Student: The target is a nuclear transport factor 2 family protein from Pseudomonadota, possibly just one domain of it. Its sequence is: MTNFLSRWHKSIEDKIVDSTMMVDEVEFCSPLVYKPIIGVEMVTKYLIAANDVLNNPNFRYISEFTDQNKACLVFETKLDDIEVTGIDLIEWNDEEKMVKLSVFIRPFSALTKVGEHMSMKLNAMS

The starting binder is an antibody Fv: VH: QVQLQQSGAELVRPGTSVKVSCKASGYTSKYAYMQWIKQRPGQGLEWIGVILTHNGRTDYNANFKGKATLTADKSSSIVYMQLSSLTSDDSAVYFCARDDDDDDDALKYWGQGTTLTVSS VL: DVVMTQTPLSLPVSLGDQASISCSSSQSVYLMILGNMLHWYLQKPGQSPKLLIYKASNRESGVPDRFSGSGSGTYFTLKISRVEAEDLGVYFCSQDFELPLTFGGGTKLEIK

Here is the predicted structure of the unmutated complex.
């Protein structure tokens, strides 16, 4: 397995967001907004919020597909008794640092619930 | 404070091309979305496109695909807009604009505008 | 594309009047985690647009408190409690909920 994915899985297990795993100009494509978030400072803020919301005790990766410096990690979790299914689509560079993360979530009721919690968490972090 | 300084007015003939510049100065994020906006005399504002300055990625209004080309010079903090195959419909004031580094919602900083006149 | 419709096109006032400008969108511009992606600008003659209100109701730094914004979803209002000479010009609403960015047609605030 790649060094990046081993570190990624470790960070998920430890429930931390490690900004040293990202390039300075990292992109985060949220399922909730059209405009990508750019830059390690802002992406870290968003990922800390997402970690608090999604990486709860019910969180698990159920499938992983890799090709070169890309991975598609399918996850399941629960939020307010609603089952959440999603995908972390991750790209990293040859220095083993993430350049882009895209997150996709279904069904619509799960996305709505995630949005509510993200809004509360991001507001509290201001 | 961030300032956006655009190149000066242009008077050009139909069928030619022109390149307008926008230079950022002051404190700015190196990861900025720079927008370009057209305003014909007495008319409203029309979005042309956006460039992400650190990697040069662009997105264009469909009405300006093939007309406008956005590029960036990372080392100098200058963004360029080239307009090709000019016609009288291209006569307008063109603005560059960008959001705040800590505010990704609205266009806080605007260049002074560059007037383009296409005359035969 | 999100169509932004502004009314009125022209708003003649006397100094000291209250002014109200409306902006509607063809679809909701509300983003769950960012709020209403609707902004207001003032363009004075010969000048660039200047941001007044962002996310429907937040005044930009340096904007007088006589300016207020309200609304949600598809309908938004900019109010000026007592118009001053420096407030004259063309007001634009805009959305950045999705690309392409779109603007309302403008409202010219002018003296009767």
């Amino acid at each position: 397995m790649t060094n990046f994915l081993s570190r990624w899985h470790k960070s998920i297990e430890d429930k931390i967001v490690d900004s040293t795993m990202m390039v300075d100009e990292v992109e985060f494509c949220s399922p909730l907004v059209y405009k990508p978030i750019i830059g390690v400072e802002m992406v870290t803020k968003y990922l800390i919020a997402a970690n608090d919301v999604l990486n709860n005790p019910n969180f698990r990766y159920i499938s992983e597909f890799t090709d070169q410096n890309k991975a598609c990690l399918v996850f399941e979790t629960k939020l307010d008794d609603i089952e959440v299914t999603g995908i972390d689509l991750i790209e990293w560079n040859d220095e083993e640092k993430m350049v882009k993360l895209s997150v996709f979530i279904r069904p619509f009721s799960a996305l709505t619930k995630v949005g509510e919690h993200m809004s509360m968490k991001l507001n509290a972090m201001s | 404070q961030v300032q956006l300084q655009q190149s000066g007015a242009e008077l050009v003939r139909p069928g030619t091309s022109v390149k307008v510049s926008c230079k950022a100065s002051g404190y700015t994020s190196k990861y900025a979305y720079m927008q370009w906006i057209k305003q014909r005399p007495g008319q409203g504002l029309e979005w042309i496109g956006v460039i992400l300055t650190h990697n040069g990625r662009t997105d264009y209004n469909a009405n300006f695909k093939g007309k406008a080309t956005l590029t960036a010079d990372k080392s100098s903090s200058i963004v360029y807009m080239q307009l090709s195959s000019l016609t009288s419909d291209d006569s307008a004031v063109y603005f560059c604009a960008r959001d705040d580094d800590d505010d990704d919602d609205a266009l806080k900083y605007w260049g002074q505008g560059t007037t383009l006149t296409v005359s035969s | 594309d999100v169509v932004m419709t502004q009314t009125p096109l022209s708003l003649p006032v006397s100094l000291g009047d209250q002014a109200s400008i409306s902006c509607s969108s063809s679809q909701s511009v509300y983003l769950m985690i960012l709020g209403n992606m609707l902004h207001w600008y003032l363009q004075k003659p010969g000048q660039s647009p200047k941001l007044l209100i962002y996310k429907a109701s937040n005044r930009e730094s340096g904007v007088p408190d006589r300016f207020s914004g309200s609304g949600s979803g598809t309908y938004f209002t900019l109010k000026i409690s007592r118009v001053e000479a420096e407030d004259l010009g063309v007001y634009f609403c805009s959305q950045d909920f999705e690309l392409p960015l779109t603007f309302g047609g403008g409202t010219k605030l002018e003296i009767k």

Where do they meet?

Tutor: The heavy chain faces target loops bearing Asp24, Glu25, Lys35, Pro36 and Ile38, along with Glu27 on a strand. The light chain covers target Leu32, Val33 and Tyr34 and a helix running from Thr112 to Leu122. Numbering is sequential along each chain, and I call binder residues heavy or light. All structures here are predicted, and every verdict on binding is computed from their interfaces rather than measured.

Student: What happens with heavy Arg57His + light Leu34Thr?

Tutor: Predicted affinity decreases sharply. In the starting design, heavy Arg57 in CDR-H2 forms a salt bridge with target Glu27, and light Leu34 in CDR-L1 rests against target Val33. Histidine is shorter and mostly uncharged, and threonine offers less hydrophobic surface, so either could be costly. The variant has no reliable pose in which to check.

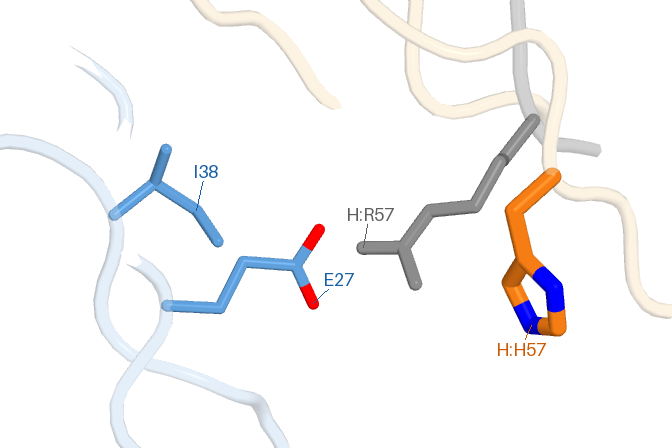
Heavy Arg57His beside target Glu27 and Ile38, with the old side chain gray, the new one orange and the target's residues blue. Only one of the repeated predictions is pictured each time, with dashes for its possible hydrogen bonds; the text follows the consensus of the predictions, so the two can differ.

Student: And heavy Tyr31Leu + Leu52Ile?

Tutor: That pair is expected to hurt. Heavy Tyr31 in CDR-H1 hydrogen-bonds to the backbone of target Asp24 and lies against Glu25, Ile38 and Gly39, while heavy Leu52 in CDR-H2 also meets Ile38. Both replacements are hydrophobic, so shape may matter, but the new pose is too uncertain to assign blame.

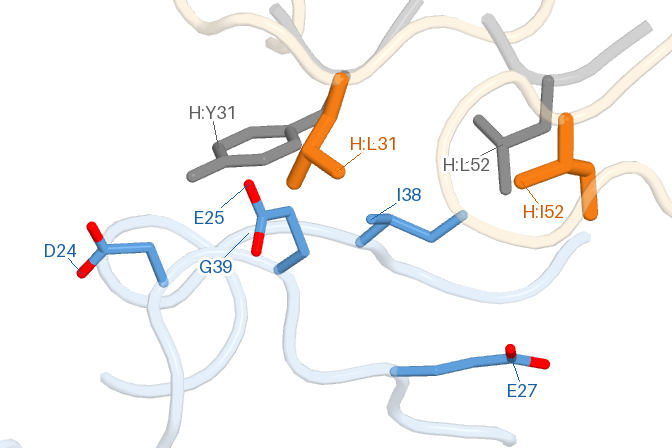
Heavy Tyr31Leu + Leu52Ile near target Asp24, Glu25 and Ile38.

Student: How does heavy Tyr31Asn + Asp104Glu fare?

Tutor: The modelled interaction gets much weaker. Asparagine puts a small polar group where the ring met target Ile38. Heavy Asp104 in CDR-H3 bonds to target Lys35 through its backbone, which glutamate could also do, although a longer side chain might disturb the loop. These are guesses, since no dependable pose emerges.

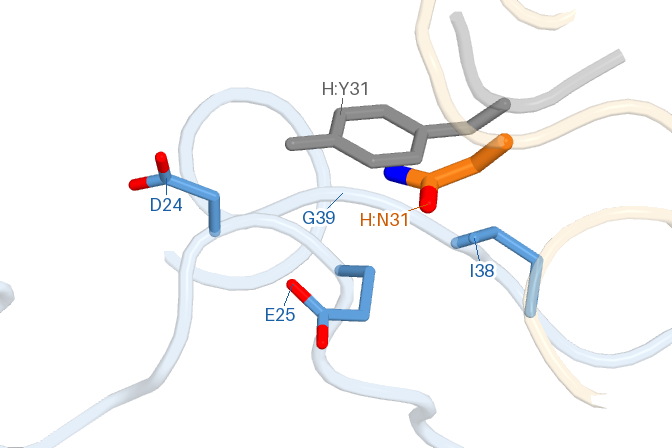
Heavy Tyr31Asn with target Asp24, Glu25, Ile38 and Gly39.

Student: What about heavy Tyr33Phe + His54Arg?

Tutor: It is predicted to be deleterious. Heavy Tyr33 in CDR-H1 lies against target Lys35 and Ile38 and hydrogen-bonds to the backbone of Pro36. Phenylalanine keeps the ring but lacks the hydroxyl. Heavy His54 in CDR-H2 touches target Glu25 and Ile38, where arginine may be too long despite its complementary charge. The variant's placement is uncertain, so neither idea can be confirmed.

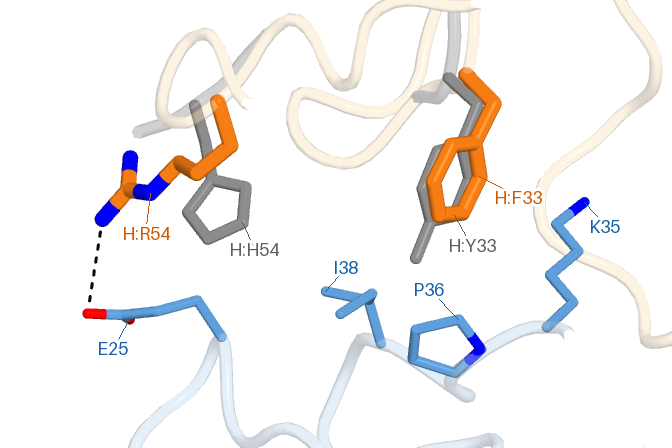
Heavy Tyr33Phe + His54Arg among target Glu25, Lys35, Pro36 and Ile38.

Student: Suppose the step is heavy Tyr33Arg + light Leu99Tyr?

Tutor: This is predicted to be neutral, and the starting design stays. Heavy Arg33 only grazes target Pro36 and Ile38, while light Tyr99 in CDR-L3 keeps the contact with target Tyr34 and adds Lys35. That lysine loses its bonds to heavy Asp99 and Asp104 but pairs with light Asp96. Target Tyr34 loses a hydrogen bond to heavy Asp59 and gains contact with light Glu98. Light-chain gains may offset heavy-chain losses.

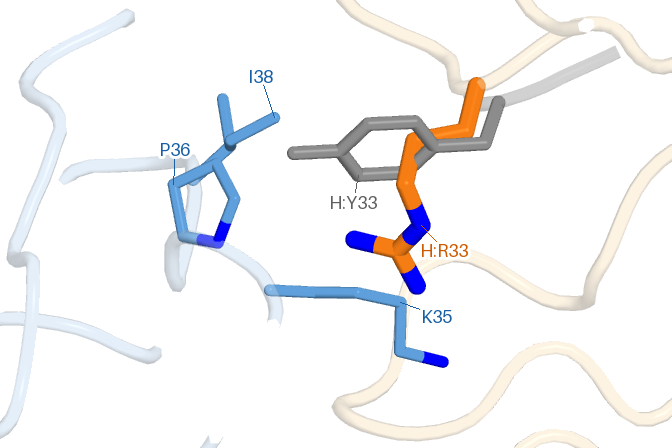
Heavy Tyr33Arg next to target Lys35, Pro36 and Ile38.

Student: What do light Leu31Val + Ile33Leu do?

Tutor: Together they are computed to be unfavorable. In CDR-L1, light Leu31 touches target Val33, and light Ile33 nestles between target Leu32 and Val33 on one side and the helix residues Gly115, Met118, Ser119 and Leu122 on the other. Such an enclosed spot may be sensitive to branching, though there is no trustworthy pose to show it.

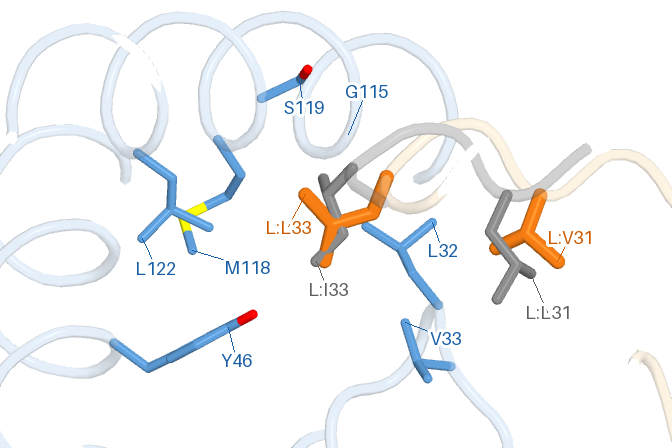
Light Leu31Val + Ile33Leu near target Leu32, Val33, Met118 and Leu122.

Student: And heavy Tyr31Ile + light Leu31Asn?

Tutor: Predicted affinity increases, making this the best design so far. Heavy Ile31 keeps contact with target Glu25 and Ile38 but gives up Asp24 and Gly39. Light Asn31 trades the contact with target Val33 for a hydrogen bond to the backbone of Leu32. The bond from heavy Asp59 to target Tyr34 also goes, so neither it nor the tyrosine's bond seems essential. Asparagine's amide suits an exposed backbone, but the credit belongs to the pair.

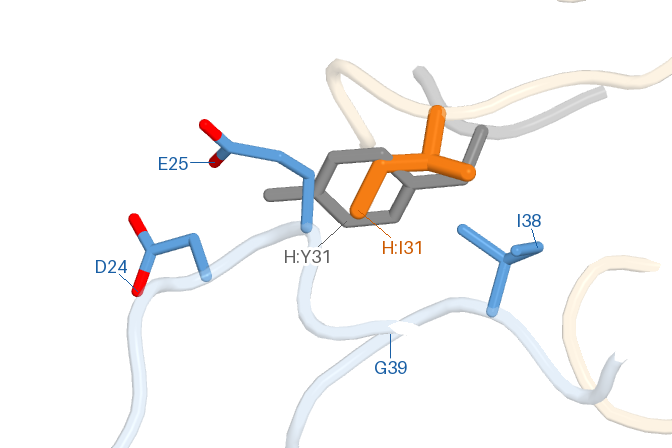
Heavy Tyr31Ile alongside target Asp24, Glu25, Ile38 and Gly39.

Student: From that design, what about heavy Tyr33Lys + Arg57Glu?

Tutor: The modelled interaction gets weaker. Heavy Lys33 still touches target Ile38, but loses the Pro36 bond and brings a positive charge near Lys35. Heavy Glu57 replaces the salt bridge to target Glu27 with a like-charge encounter. Heavy His54 and Asn55 pick up hydrogen bonds to Glu27, apparently too little to offset the repulsion.

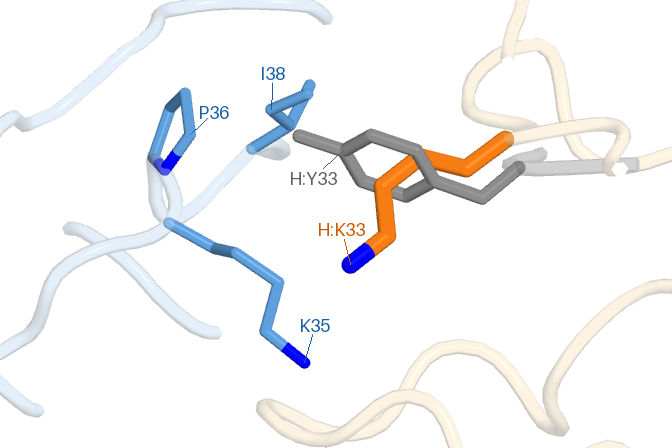
Heavy Tyr33Lys facing target Lys35, Pro36 and Ile38.

Student: How do heavy Asp101Gln + light Leu99Glu compare?

Tutor: They are expected to help, and both are carried forward. Heavy Asp101 in CDR-H3 has no steady target contact, whereas glutamine hydrogen-bonds to the backbone of target Ile38. It is longer, can donate a hydrogen bond, and removes a charge from a very acidic loop. Light Glu99 lies against target Tyr34 as leucine did, so its contacts reveal no separate contribution.

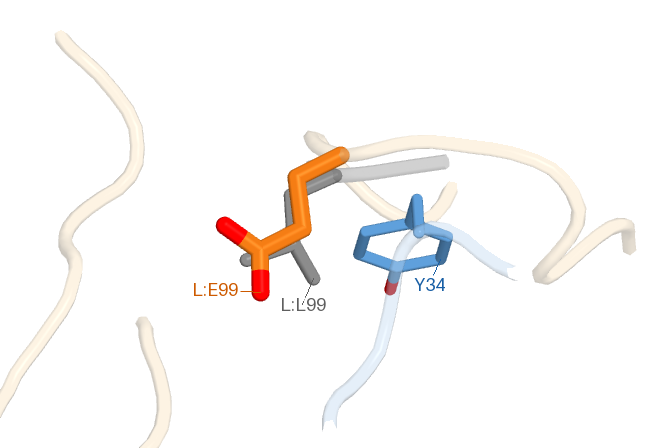
Light Leu99Glu beside target Tyr34.

Student: What comes of heavy Leu52Phe + light Leu101Trp?

Tutor: Predicted affinity decreases. Heavy Phe52 keeps target Ile38 and adds Pro36, and light Trp101 in CDR-L3 reaches target Lys35, where leucine had no steady contact. The added contacts do not explain the loss. The bulky rings may crowd a region that is already well filled.

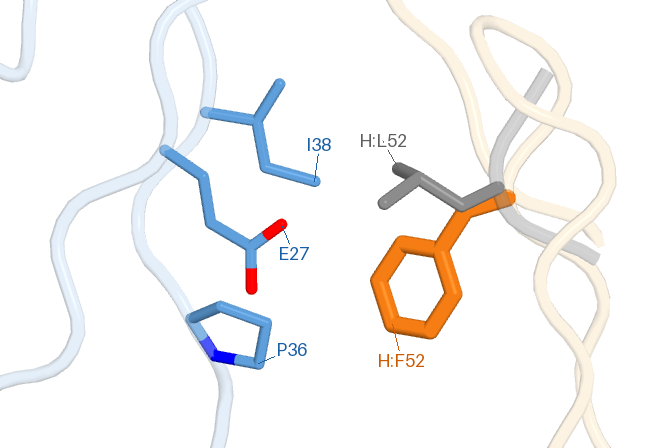
Heavy Leu52Phe with target Glu27, Pro36 and Ile38.

Student: And the swap light Met32Ile + Ile33Met?

Tutor: It is computed to be favorable and becomes the best design so far. Light Ile32 keeps target Gly115 and Glu116 but lets go of Leu32 and Thr112. Light Met33 retains target Leu32, Val33 and Met118, and reaches Tyr46 and Leu122, which the isoleucine does not in the preceding design. The backbone hydrogen bond to target Ser119 passes from light position 32 to 33. Flexible, unbranched methionine plausibly fits this hydrophobic recess better. A like-charge approach between heavy Asp102 and target Glu41 also disappears.

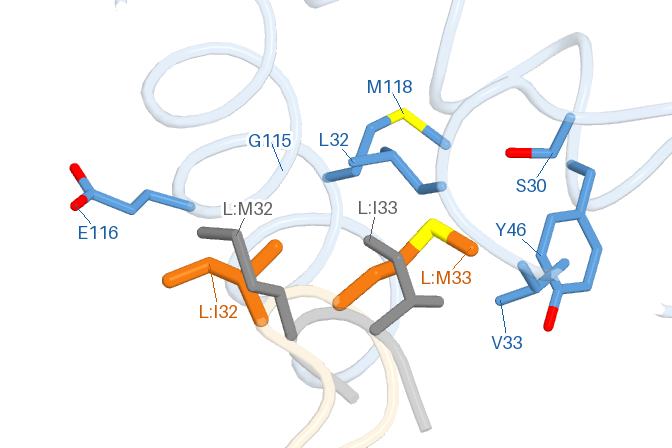
Light Met32Ile + Ile33Met among target Leu32, Val33, Tyr46, Gly115, Glu116 and Met118.

Student: What about heavy Asp102Ser + Lys108Asp, both in CDR-H3?

Tutor: Predicted affinity is about the same, so neither is kept. Heavy position 102 only brushes target Met42 with either side chain, and heavy position 108 has no steady contact. Heavy Gln101 gains contact with target Ile38, while heavy Leu52 loses it and heavy Ile31 loses target Glu25. These shifts may roughly cancel.

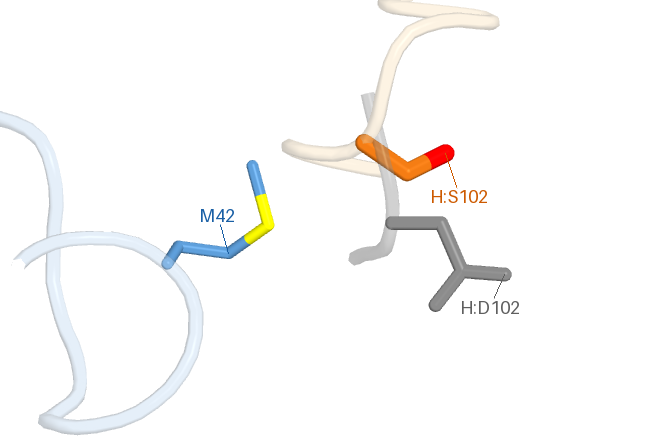
Heavy Asp102Ser near target Met42.

Student: How does light Leu34Glu + Phe97Tyr turn out?

Tutor: It is predicted to be deleterious. Light Glu34 leaves target Val33 to touch and hydrogen-bond with Tyr46. Light position 97 in CDR-L3 only skims target Tyr34 with either ring, and heavy Asp102 again nears target Glu41. A new hydrogen bond may not repay the loss of hydrophobic contact and the cost of placing a charge beside a nonpolar patch.

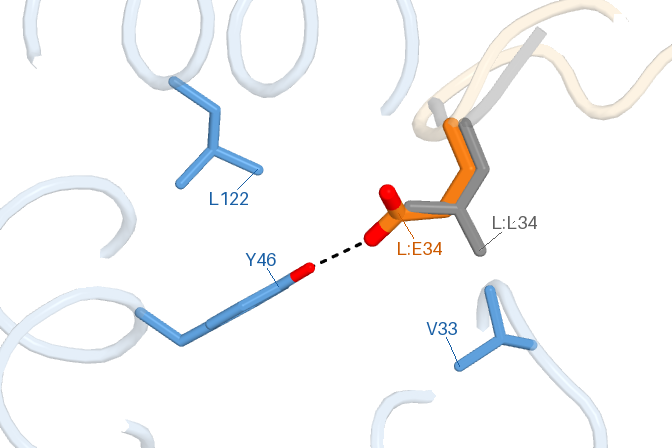
Light Leu34Glu with target Val33, Tyr46 and Leu122.

Student: And heavy Thr28Ser + Lys108Asp?

Tutor: The modelled interaction is essentially unchanged, and the best design so far stands. Neither heavy position 28, in CDR-H1, nor 108 contacts the target steadily before or after, which probably explains why even a charge reversal matters so little. Heavy Gln101 again settles against target Ile38, without evident benefit.

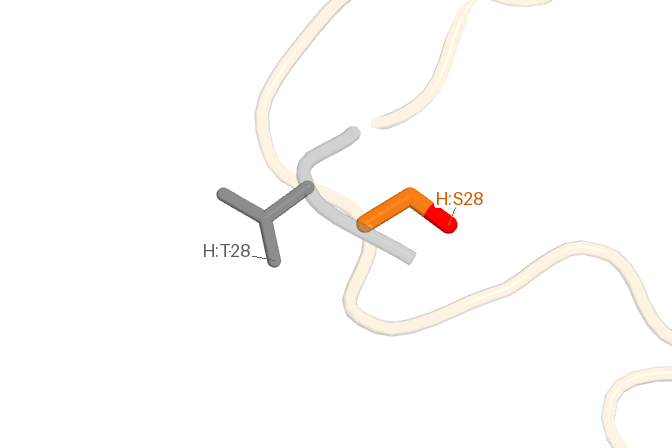
Heavy Thr28Ser, with no target residue close enough to be drawn.

Student: What happens with heavy Tyr33Ala + light Phe97Met?

Tutor: These substitutions are expected to hurt. Heavy Ala33 loses all of tyrosine's hold on target Lys35, Pro36 and Ile38, while light Met97 stays as marginal to target Tyr34 as phenylalanine. Heavy His54 gains a hydrogen bond to target Glu27. Losing the tyrosine is the likelier cause, though it is not isolated.

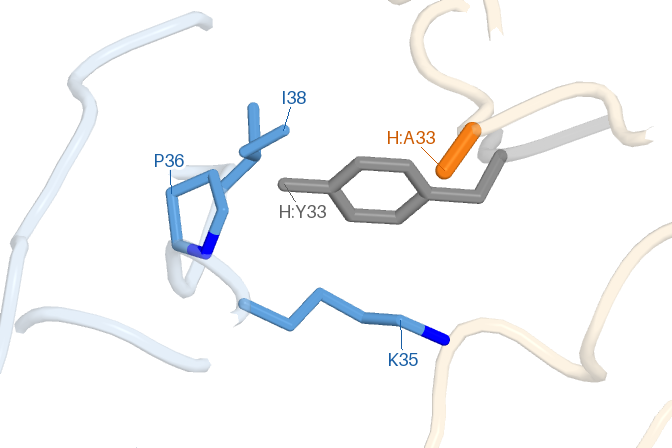
Heavy Tyr33Ala opposite target Lys35, Pro36 and Ile38.

Student: Which design is best overall?

Tutor: The one carrying heavy Tyr31Ile + Asp101Gln and light Leu31Asn + Met32Ile + Ile33Met + Leu99Glu. Its predicted affinity is far higher than that of the start, and its interface is modelled with confidence. Its sequence is: VH: QVQLQQSGAELVRPGTSVKVSCKASGYTSKIAYMQWIKQRPGQGLEWIGVILTHNGRTDYNANFKGKATLTADKSSSIVYMQLSSLTSDDSAVYFCARDDQDDDDALKYWGQGTTLTVSS VL: DVVMTQTPLSLPVSLGDQASISCSSSQSVYNIMLGNMLHWYLQKPGQSPKLLIYKASNRESGVPDRFSGSGSGTYFTLKISRVEAEDLGVYFCSQDFEEPLTFGGGTKLEIK

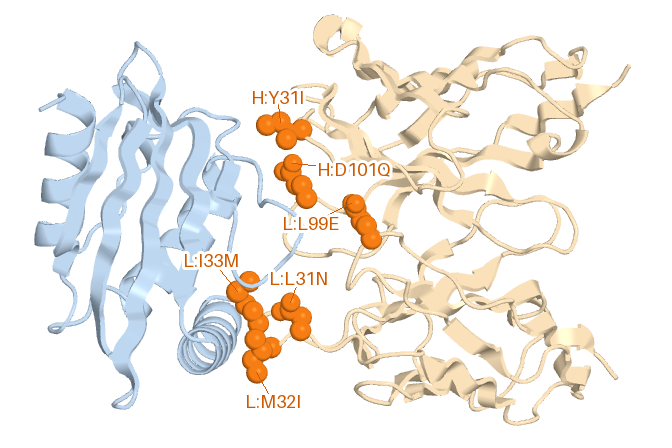
The whole final complex, with the target pale blue, the binder pale orange and the side chains that differ from the start as orange spheres.

Student: So what does this target want from a binder?

Tutor: The predictions favor hydrophobic contact in two regions, supported by complementary charges. Around target Ile38, they favor heavy Ile31, Leu52 and Tyr33, with the tyrosine also bonding to the Pro36 backbone and heavy His54 resting on target Glu25. Between target Leu32, Val33, Tyr46 and the helix, they favor flexible light Met33, flanked by hydrophobic Ile32 and Leu34, with light Asn31 bonding to the target backbone.

For charge, the final model pairs heavy Arg57 with target Glu27, heavy Asp99 and Asp105 with target Lys35, and heavy Asp103 with target Lys45. Light Glu99 lies against target Tyr34. Heavy Gln101 is retained, although its hydrogen bond is not a steady feature of that model.

The predictions argue against an acid facing target Glu27, a polar replacement for light Leu34, and bulky rings at heavy 52 and light 101 together. No design replacing heavy Tyr33 comes out ahead, and changes at heavy 28, 102 and 108 offer little. Since every step changes two residues, these preferences for individual positions remain inferences.